# Fitting a nanobody to a bacterial AraC-like protein

The surface this nanobody covers on its target, a bacterial AraC-like protein, is made of short strands and the loops beside them. It offers hydrophobic side chains to rest against, backbone groups available for hydrogen bonds, and a few charged residues.

Target sequence, possibly one domain of the protein: MTTFAEFESAERAAGADAVIERQWAPLTVLDTHTHPFAARALVVQGELWLAVDRDGQHGAERRLGPGDRFELARDVPHRERYGPEGATYWVARKA

Starting nanobody: EVQLLESGGGEVQPGGSLRLSCAASGFTFSIHSQSWYRQAPGKQREWVSVITKSGSTYYAESVKGRFTISRDNAKNTLYLQMSSLRAEDTAVYYCVRVVLYKEGGDIHQIMYWGQGTLVTVKP

Modelled complex:
């Protein structure tokens, strides 16, 4: 299993400005939003469902669990919801 | 001001029962999911149970079938009924509320924790 230190080292070598751990509480819902940075993430605990809502269209939800990765380009609209155990992922960001 | 105050902890024998309460104030209780977490001595805090605003309930595998979460929206009170208690259930139990906010172009969460109530299950 990849460690946080290994994930951080690899992502910073690839140009990440920040690498952090995020923990989300059970059943958290984040409605469609954007952020002004690109994100690359590795899920390490729990599960979430992620959908990209590009061009005003609601995308299909993709289930993500431990070992799964996801990427979001800067300003891409997306939404997510977290399972009953919440989730933890490591995320690398680049402005 | 958000306030969460747990009560009902104490010492019990293995196989015993306790009912924990969490009095909540400073927010609209009925429109939020509410959670219990616990922290055993020398361990990290771990999630125990959650009840949604619609009343659906979920449990960590280690307590499923033994613990029941409930709430009374008229009293702004969250409950945890614990049965068939085991030594490994010894912990400080916390009532938790999660708030989401946007700052710096990102979504953040704040977890509000009560002071905790100690449950001790004797060996």
């Amino acid at each position: 299993m990849t460690t946080f230190a290994e994930f951080e080292s690899a992502e910073r070598a690839a140009g990440a400005d920040a690498v952090i751990e995020r923990q989300w509480a059970p059943l958290t819902v984040l409605d469609t939003h954007t952020h002004p940075f690109a994100a690359r993430a590795l899920v390490v605990q729990g599960e979430l469902w992620l959908a990209v809502d590009r061009d005003g269209q609601h995308g299909a939800e993709r289930r993500l669990g431990p070992g799964d990765r996801f990427e979001l380009a800067r300003d891409v609209p997306h939404r997510e919801r977290y399972g009953p155990e919440g989730a933890t992922y490591w995320v690398a960001r680049k402005a | 001001e958000v306030q969460l105050l747990e009560s009902g902890g104490g010492e019990v024998q293995p196989g015993g029962s306790l009912r924990l309460s969490c009095a909540a104030s400073g927010f609209t209780f009925s429109i939020h999911s509410q959670s219990w977490y616990r922290q055993a001595p020398g361990k990290q805090r771990e999630w125990v149970s959650v009840i949604t605003k619609s009343g659906s309930t979920y449990y960590a595998e280690s307590v499923k079938g033994r613990f029941t979460i409930s709430r009374d929206n008229a009293k702004n009170t969250l409950y945890l009924q614990m049965s068939s208690l085991r030594a490994e259930d010894t912990a400080v139990y916390y009532c938790v509320r999660v708030v989401l906010y946007k700052e710096g172009g990102d979504i953040h969460q704040i977890m509000y924790w009560g002071q905790g109530t100690l449950v001790t299950v004797k060996p």

Residues are numbered sequentially along each chain, without an antibody numbering scheme. All structures and outcomes here are computed predictions, untested by experiment.

At the start, the binder's framework residue W47 and CDR2 residues V50 and Y58 cover the patch around target P26, L27 and P84. In CDR3, D106 forms salt bridges with target R22 and R93, I107 lies against target W24, L30 and H33, and Q109 hydrogen-bonds to the backbone of target Q23 and A25. Each design alters the best design so far, and its substitutions carry forward only if predicted binding improves.

## V50K and Q109R

Do V to K at position 50 and Q to R at position 109 make a better, worse or equivalent binder?

A worse one, by prediction, and it cannot be placed reliably on the target. Binder V50 had rested against target P26 and L27, while Q109 bonded to the target backbone. Long, positively charged side chains may fit these sites poorly, though either substitution could be responsible.

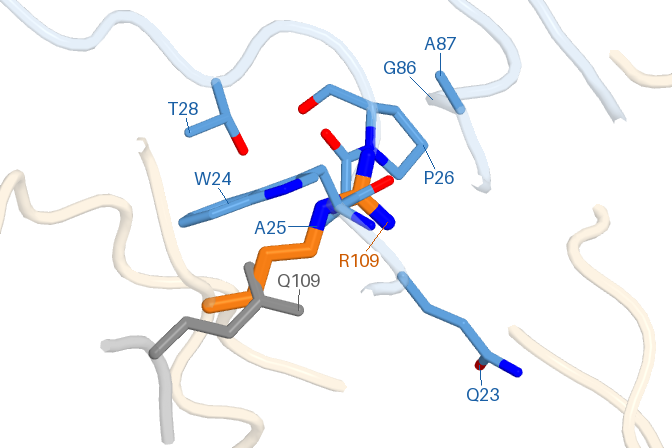
Q to R at position 109 overlaid on the earlier pose, with the old side chain gray, the new one orange, and target residues including Q23, W24 and A25 blue. Dashes in these pictures mark polar contacts in a single prediction; only those that persist from model to model count as bonds in the text.

## F29Y, S33T and Y58T

Is it true that F to Y at position 29, S to T at position 33 and Y to T at position 58 weaken binding?

No, predicted binding improves, and all three carry forward. Binder position 29 still makes no lasting contact, T33 grazes target P26 and L27, and T58 keeps target L27 but lets go of P84. The unchanged binder H32 now meets target T28 and V29 and hydrogen-bonds to the V29 backbone, suggesting that CDR1 sits more favorably.

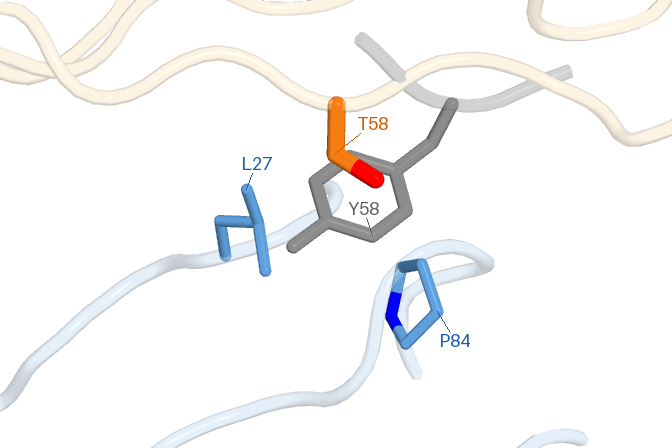
Y to T at position 58, beside target L27 and P84.

## L100V, G105E and D106P

What do L to V at position 100, G to E at position 105 and D to P at position 106 do to affinity?

They lower predicted affinity sharply, leaving no dependable bound structure. Binder L100 had touched target T28, and G105 had skimmed the target loop from T34 to F37. Proline cannot reproduce the salt bridges from D106 to target R22 and R93, and it may also distort CDR3.

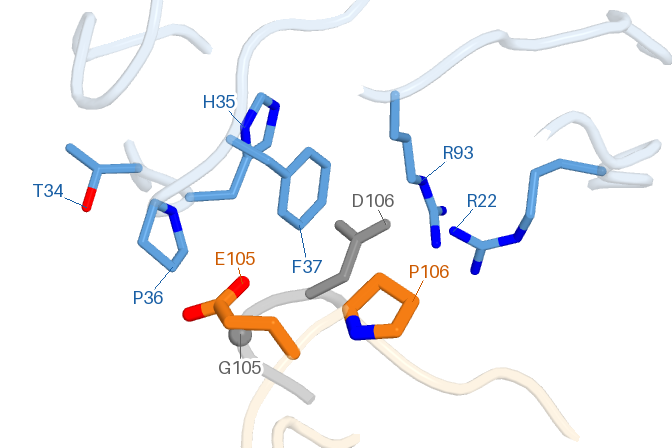
D to P at position 106 and G to E at position 105, with target R22, R93 and T34 through F37.

## T58M, I107F and Q109H

How do T to M at position 58, I to F at position 107 and Q to H at position 109 look for binding?

Poor, as modelled binding deteriorates. Binder M58 reaches target P84, but F107 loses target W24, and H109 keeps the backbone bond to target Q23 without the one to A25. Binder H32 also stops packing against target V29. These losses seem to outweigh the added contact.

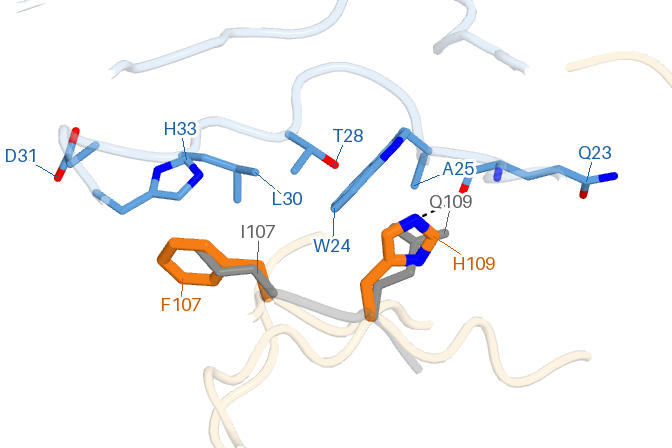
I to F at position 107 and Q to H at position 109, near target Q23, W24, A25, L30 and H33.

## H32Y, G104F and G105R

Where does a design with H to Y at position 32, G to F at position 104 and G to R at position 105 rank?

Below the best design so far in predicted binding. Binder Y32 preserves histidine's contacts, F104 brushes target P36 where glycine brushed F37, and R105 leans on P36. The contacts do not explain the decline, but CDR3 may need the flexibility of its glycines.

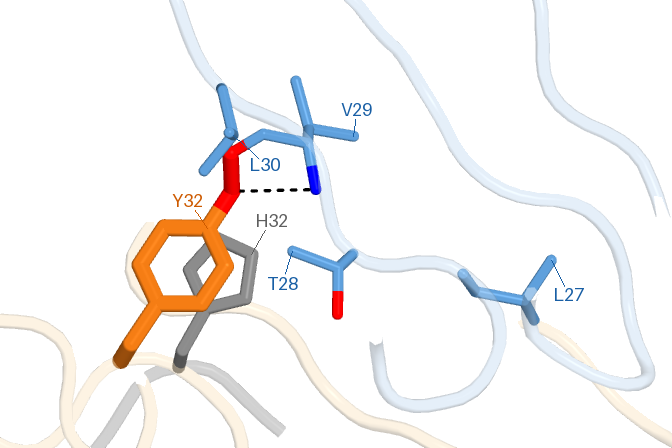
H to Y at position 32, alongside target L27 through L30.

## H32L, T33M and T58V

Is the binder better, worse or equivalent with H to L at position 32, T to M at position 33 and T to V at position 58?

It is predicted to be worse. Binder M33 settles against target L27 and T28, but L32, lacking a polar side chain, loses the bond to the target V29 backbone. Binder V58 slips off target L27, and W47 off target P26. Added hydrophobic bulk apparently does not compensate.

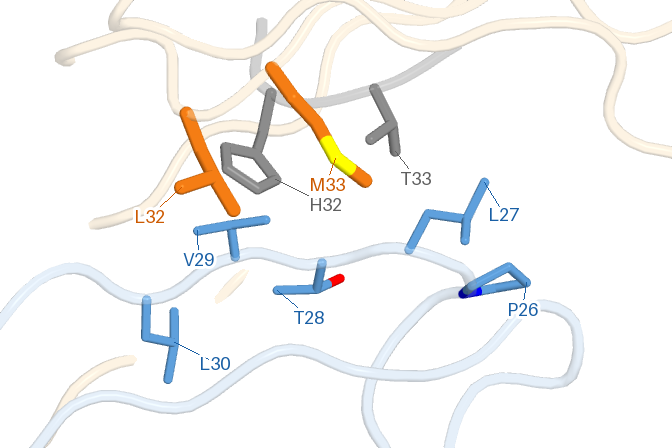
H to L at position 32 and T to M at position 33, with target P26 through L30.

## H32N, T58I and M111E

True or false: does the nanobody bind less well with H to N at position 32, T to I at position 58 and M to E at position 111?

False. It is predicted to bind better, and all three are kept. Binder N32 retains target T28 and the V29 backbone bond while giving up packing against V29. I58 stays on target L27, and E111 eases away from target A25.

The gains appear elsewhere: binder K53 now lies against target V29 and forms a salt bridge with D31, and binder W47 bonds to the target P84 backbone. The compact asparagine may leave room for that lysine.

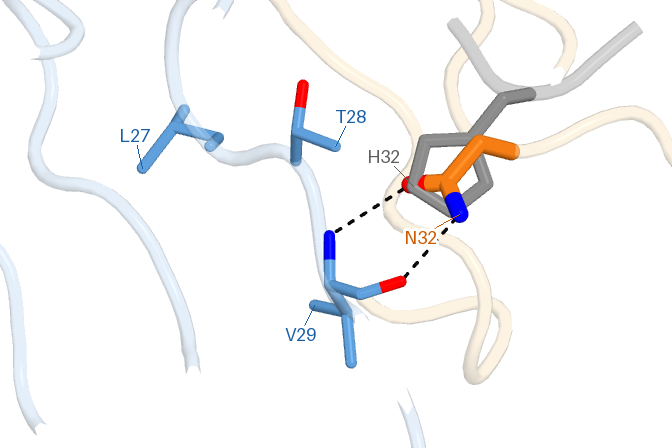
H to N at position 32, beside target L27, T28 and V29.

## Y29F and N32H

What happens to affinity with Y to F at position 29 and N to H at position 32?

Computed affinity falls. Binder position 29 has no stable contact either way. H32 regains packing against target V29, and binder V50 and I58 pick up target P26 and P84, respectively. However, binder K53 loses target V29 and D31, and W47 loses its backbone bond. Histidine and lysine may be competing for space at V29.

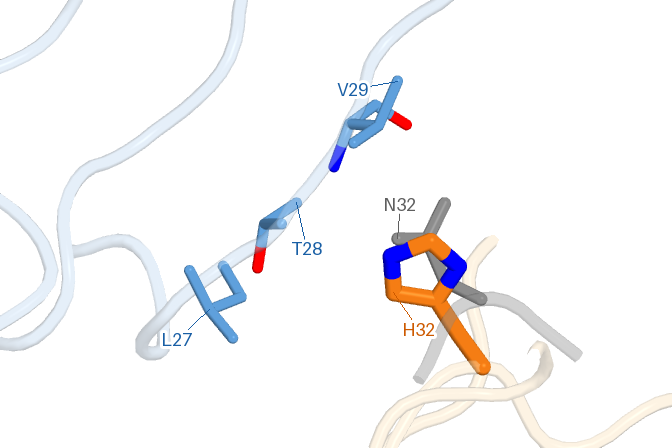
N to H at position 32, beside target L27, T28 and V29.

## T33F and G105Y

What is the outlook for binding with T to F at position 33 and G to Y at position 105?

Very poor: predicted binding drops steeply, and the binder's placement becomes uncertain. Binder T33 had only grazed target P26 through T28, as G105 had target T34 through F37. Such light contact need not mean there is room for an aromatic ring.

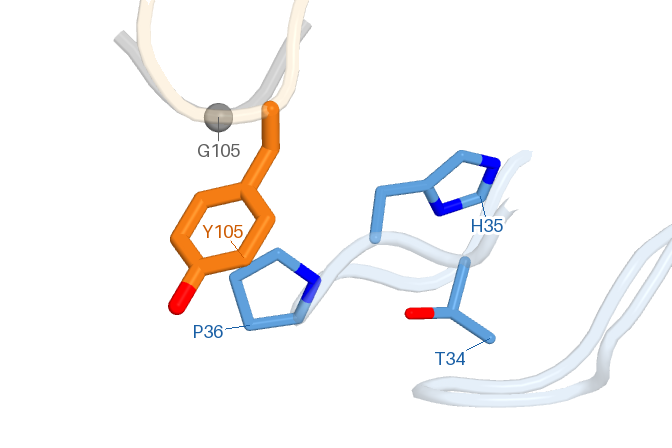
G to Y at position 105, near target T34, H35 and P36.

## S30D and T57L

How does a design with S to D at position 30 and T to L at position 57 rank against the best design so far?

Far above it in predicted binding, so both carry forward. Neither position touches the target consistently, before or after. Yet binder W47 gains target L27, V98 gains target A25, and K102 hydrogen-bonds to the target T34 backbone. The effect looks indirect, perhaps through loop shape, and cannot be assigned to either substitution alone.

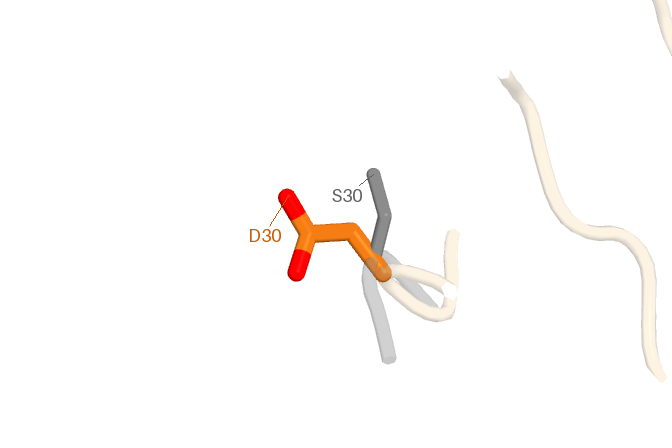
S to D at position 30, with no target residue close enough to draw.

## N32S and I58M

Do N to S at position 32 and I to M at position 58 give a better, worse or equivalent binder?

A much worse one, as modelled. Binder S32 keeps the target V29 backbone bond but loses T28. Although M58 adds target P84, binder W47 loses its bond there, and K53 leaves target V29 and D31. The hydrogen bond at position 32 seems insufficient to hold this arrangement together.

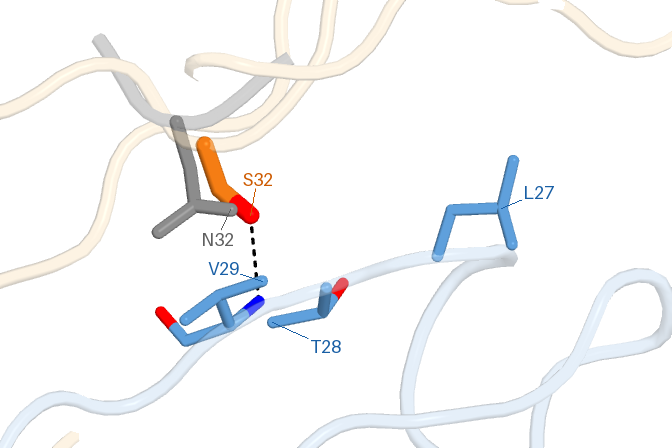
N to S at position 32, beside target L27, T28 and V29.

## D106S, I107T and E111Q

Is it true that binding suffers with D to S at position 106, I to T at position 107 and E to Q at position 111?

Yes, it is predicted to be far weaker. Neutral binder S106 offers only a hydrogen bond to target R93 in place of the salt bridges and the F37 contact. The smaller, more polar T107 keeps target L30 and the R22 backbone bond but loses W24 and H33. Binder Q111 remains marginal at target A25, while W47 and V98 lose target L27 and A25, respectively. Lost charge pairing and hydrophobic contact probably both matter.

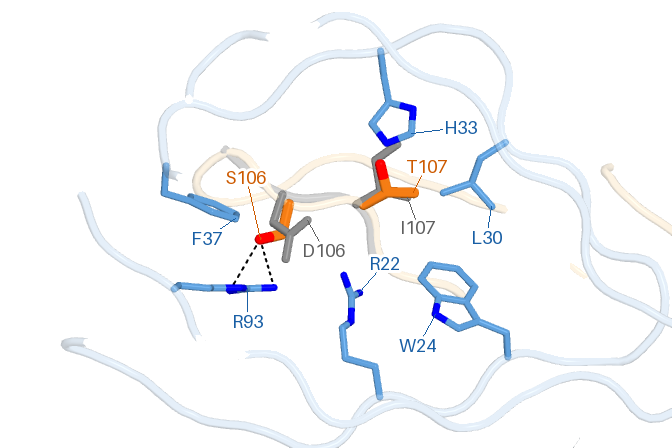
I to T at position 107 and D to S at position 106, with target R22, W24, L30, H33, F37 and R93.

## K53H, G105Y and I107G

How does affinity respond to K to H at position 53, G to Y at position 105 and I to G at position 107?

Predicted affinity plunges, and no trustworthy complex emerges. Histidine, shorter and mostly neutral, is unlikely to replace lysine opposite target D31. Glycine at 107 removes the side chain that met target W24, L30 and H33, while binder Y105 may crowd the neighboring target loop.

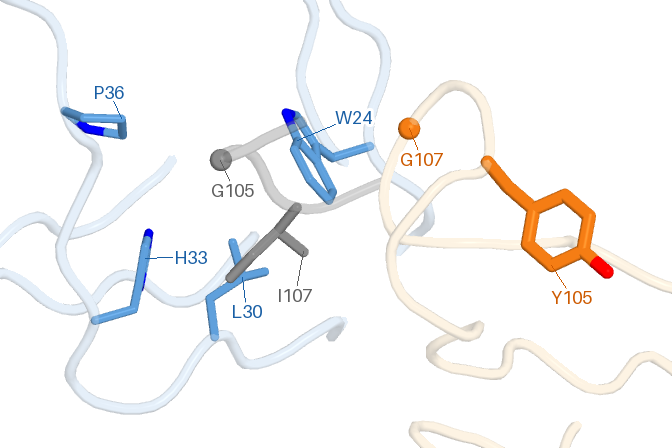
I to G at position 107 and G to Y at position 105, overlaid on the earlier pose near target W24, L30, H33 and P36.

## N32V and V98I

How does binding look with N to V at position 32 and V to I at position 98?

Much weaker in the prediction. Binder I98 contacts target A25 as valine did. V32, however, loses target T28 and the V29 backbone bond, while binder K53 disengages from target V29 and D31, and W47 from target P26. The missing amide is a plausible cause, though it is not tested alone.

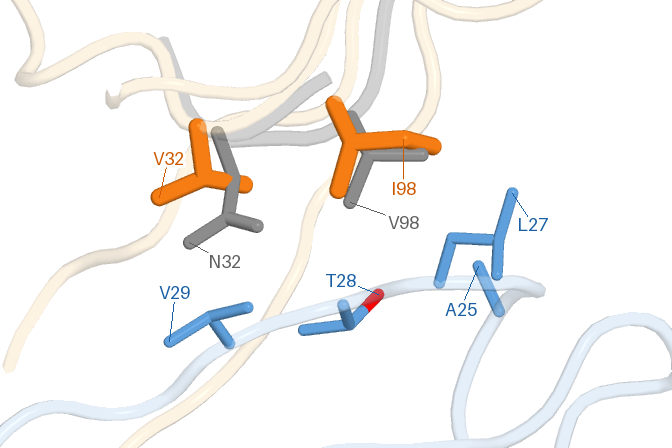
N to V at position 32 and V to I at position 98, with target A25, L27, T28 and V29.

## T33Y, I107V and Q109L

Where do T to Y at position 33, I to V at position 107 and Q to L at position 109 place the design?

Far below the best design so far in predicted binding, with its orientation unresolved. Leucine lacks the amide that presumably links binder Q109 to the backbone of target Q23 and A25. V107 has less reach toward target W24, L30 and H33, and Y33 may be too bulky beside target L27.

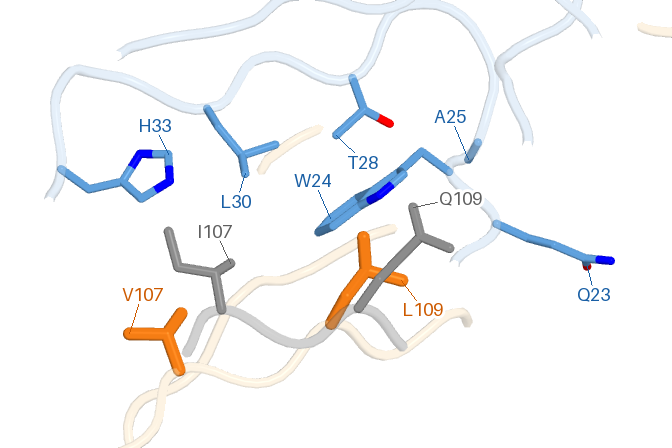
Q to L at position 109 and I to V at position 107, overlaid on the earlier pose near target Q23, W24, A25, L30 and H33.

## N32W, I58Y and G105L

With N to W at position 32, I to Y at position 58 and G to L at position 105, is the binder better, worse or equivalent?

Far worse by computation, with no reliable geometry to inspect. All three side chains grow, at sites that had faced target T28 and V29, L27, and the loop around P36. Crowding is a reasonable guess.

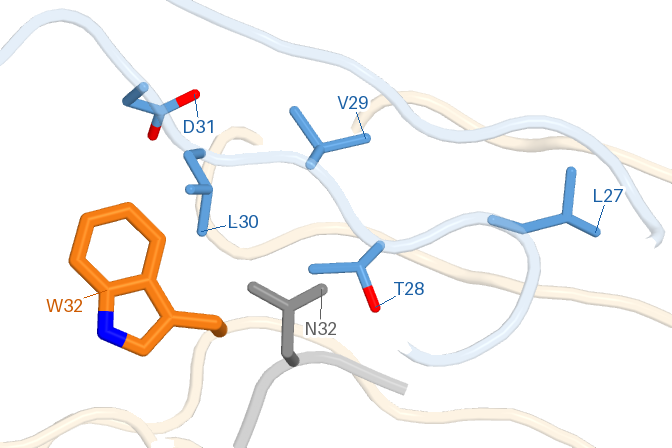
N to W at position 32, alongside target L27 through D31.

## N32Y, L100M and G105F

True or false: do N to Y at position 32, L to M at position 100 and G to F at position 105 loosen binding?

True. Expected binding is much weaker, and the bound arrangement is unclear. Binder L100 had nestled against target W24, T28 and L30, which flexible methionine may match less well. The rings at 32 and 105 may also overfill sites that held small residues.

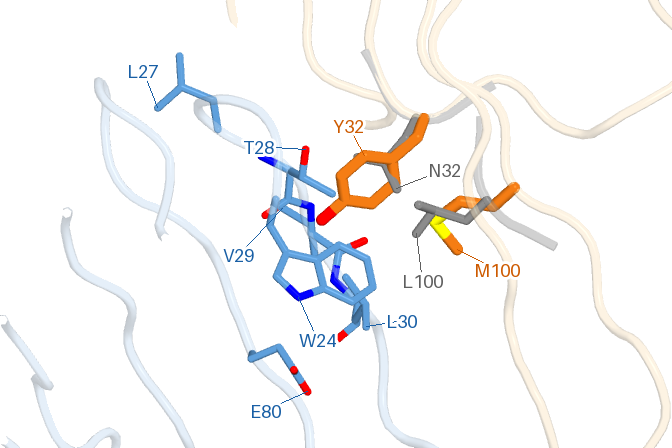
N to Y at position 32 and L to M at position 100, overlaid on the earlier pose near target W24 and L27 through L30.

## N32I and G105Q

What do N to I at position 32 and G to Q at position 105 do to affinity?

They greatly reduce predicted affinity, and the binder finds no convincing placement. Isoleucine's side chain cannot hydrogen-bond to the target V29 backbone, and glutamine adds bulk where glycine skirted target T34 through F37. Either could contribute.

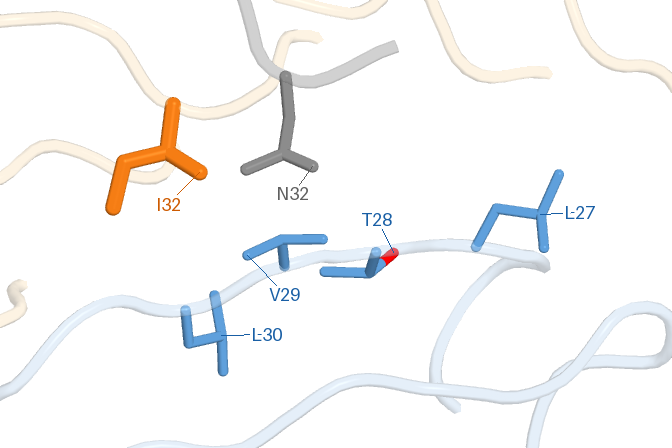
N to I at position 32, alongside target L27 through L30.

## The best design overall

The best design is the one completed by S to D at position 30 and T to L at position 57. It also inherits Y29, N32, T33, I58 and E111. It is predicted to bind far better than the starting nanobody, and its interface is modelled with confidence.

Final sequence: EVQLLESGGGEVQPGGSLRLSCAASGFTYDINTQSWYRQAPGKQREWVSVITKSGSLIYAESVKGRFTISRDNAKNTLYLQMSSLRAEDTAVYYCVRVVLYKEGGDIHQIEYWGQGTLVTVKP

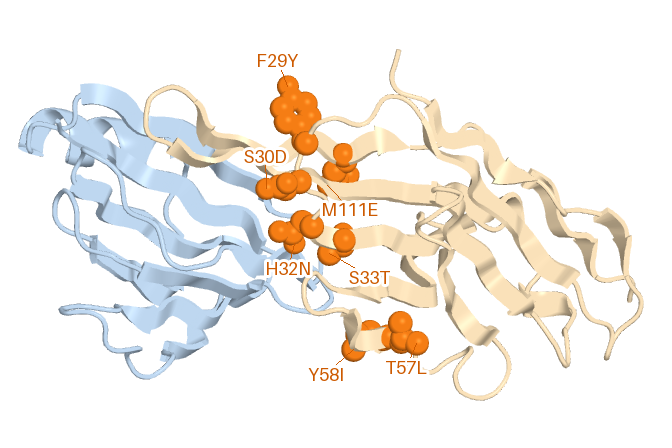
The whole final complex, with the target pale blue, the binder pale orange, and side chains that differ from the start as orange spheres.

## What does this target want from a binder?

The predictions favor keeping the core CDR3 contacts: acidic D106 opposite target R22 and R93, branched hydrophobic L100 and I107 against target W24 and L30, and the amide of Q109 along the backbone of target Q23 and A25.

They also favor asparagine at binder position 32, which bonds to the target V29 backbone and appears to let positively charged K53 reach target D31. Hydrophobic binder W47, V50 and I58 cover target L27. Binder D30 and L57 help as a pair despite making no direct contact.

Because substitutions always come in groups here, the warnings are inferences. The predictions argue against replacing binder G105, placing aromatic rings at 33, putting hydrophobic or bulky residues at 32, or giving up the CDR3 salt bridges and hydrogen bonds for extra packing elsewhere.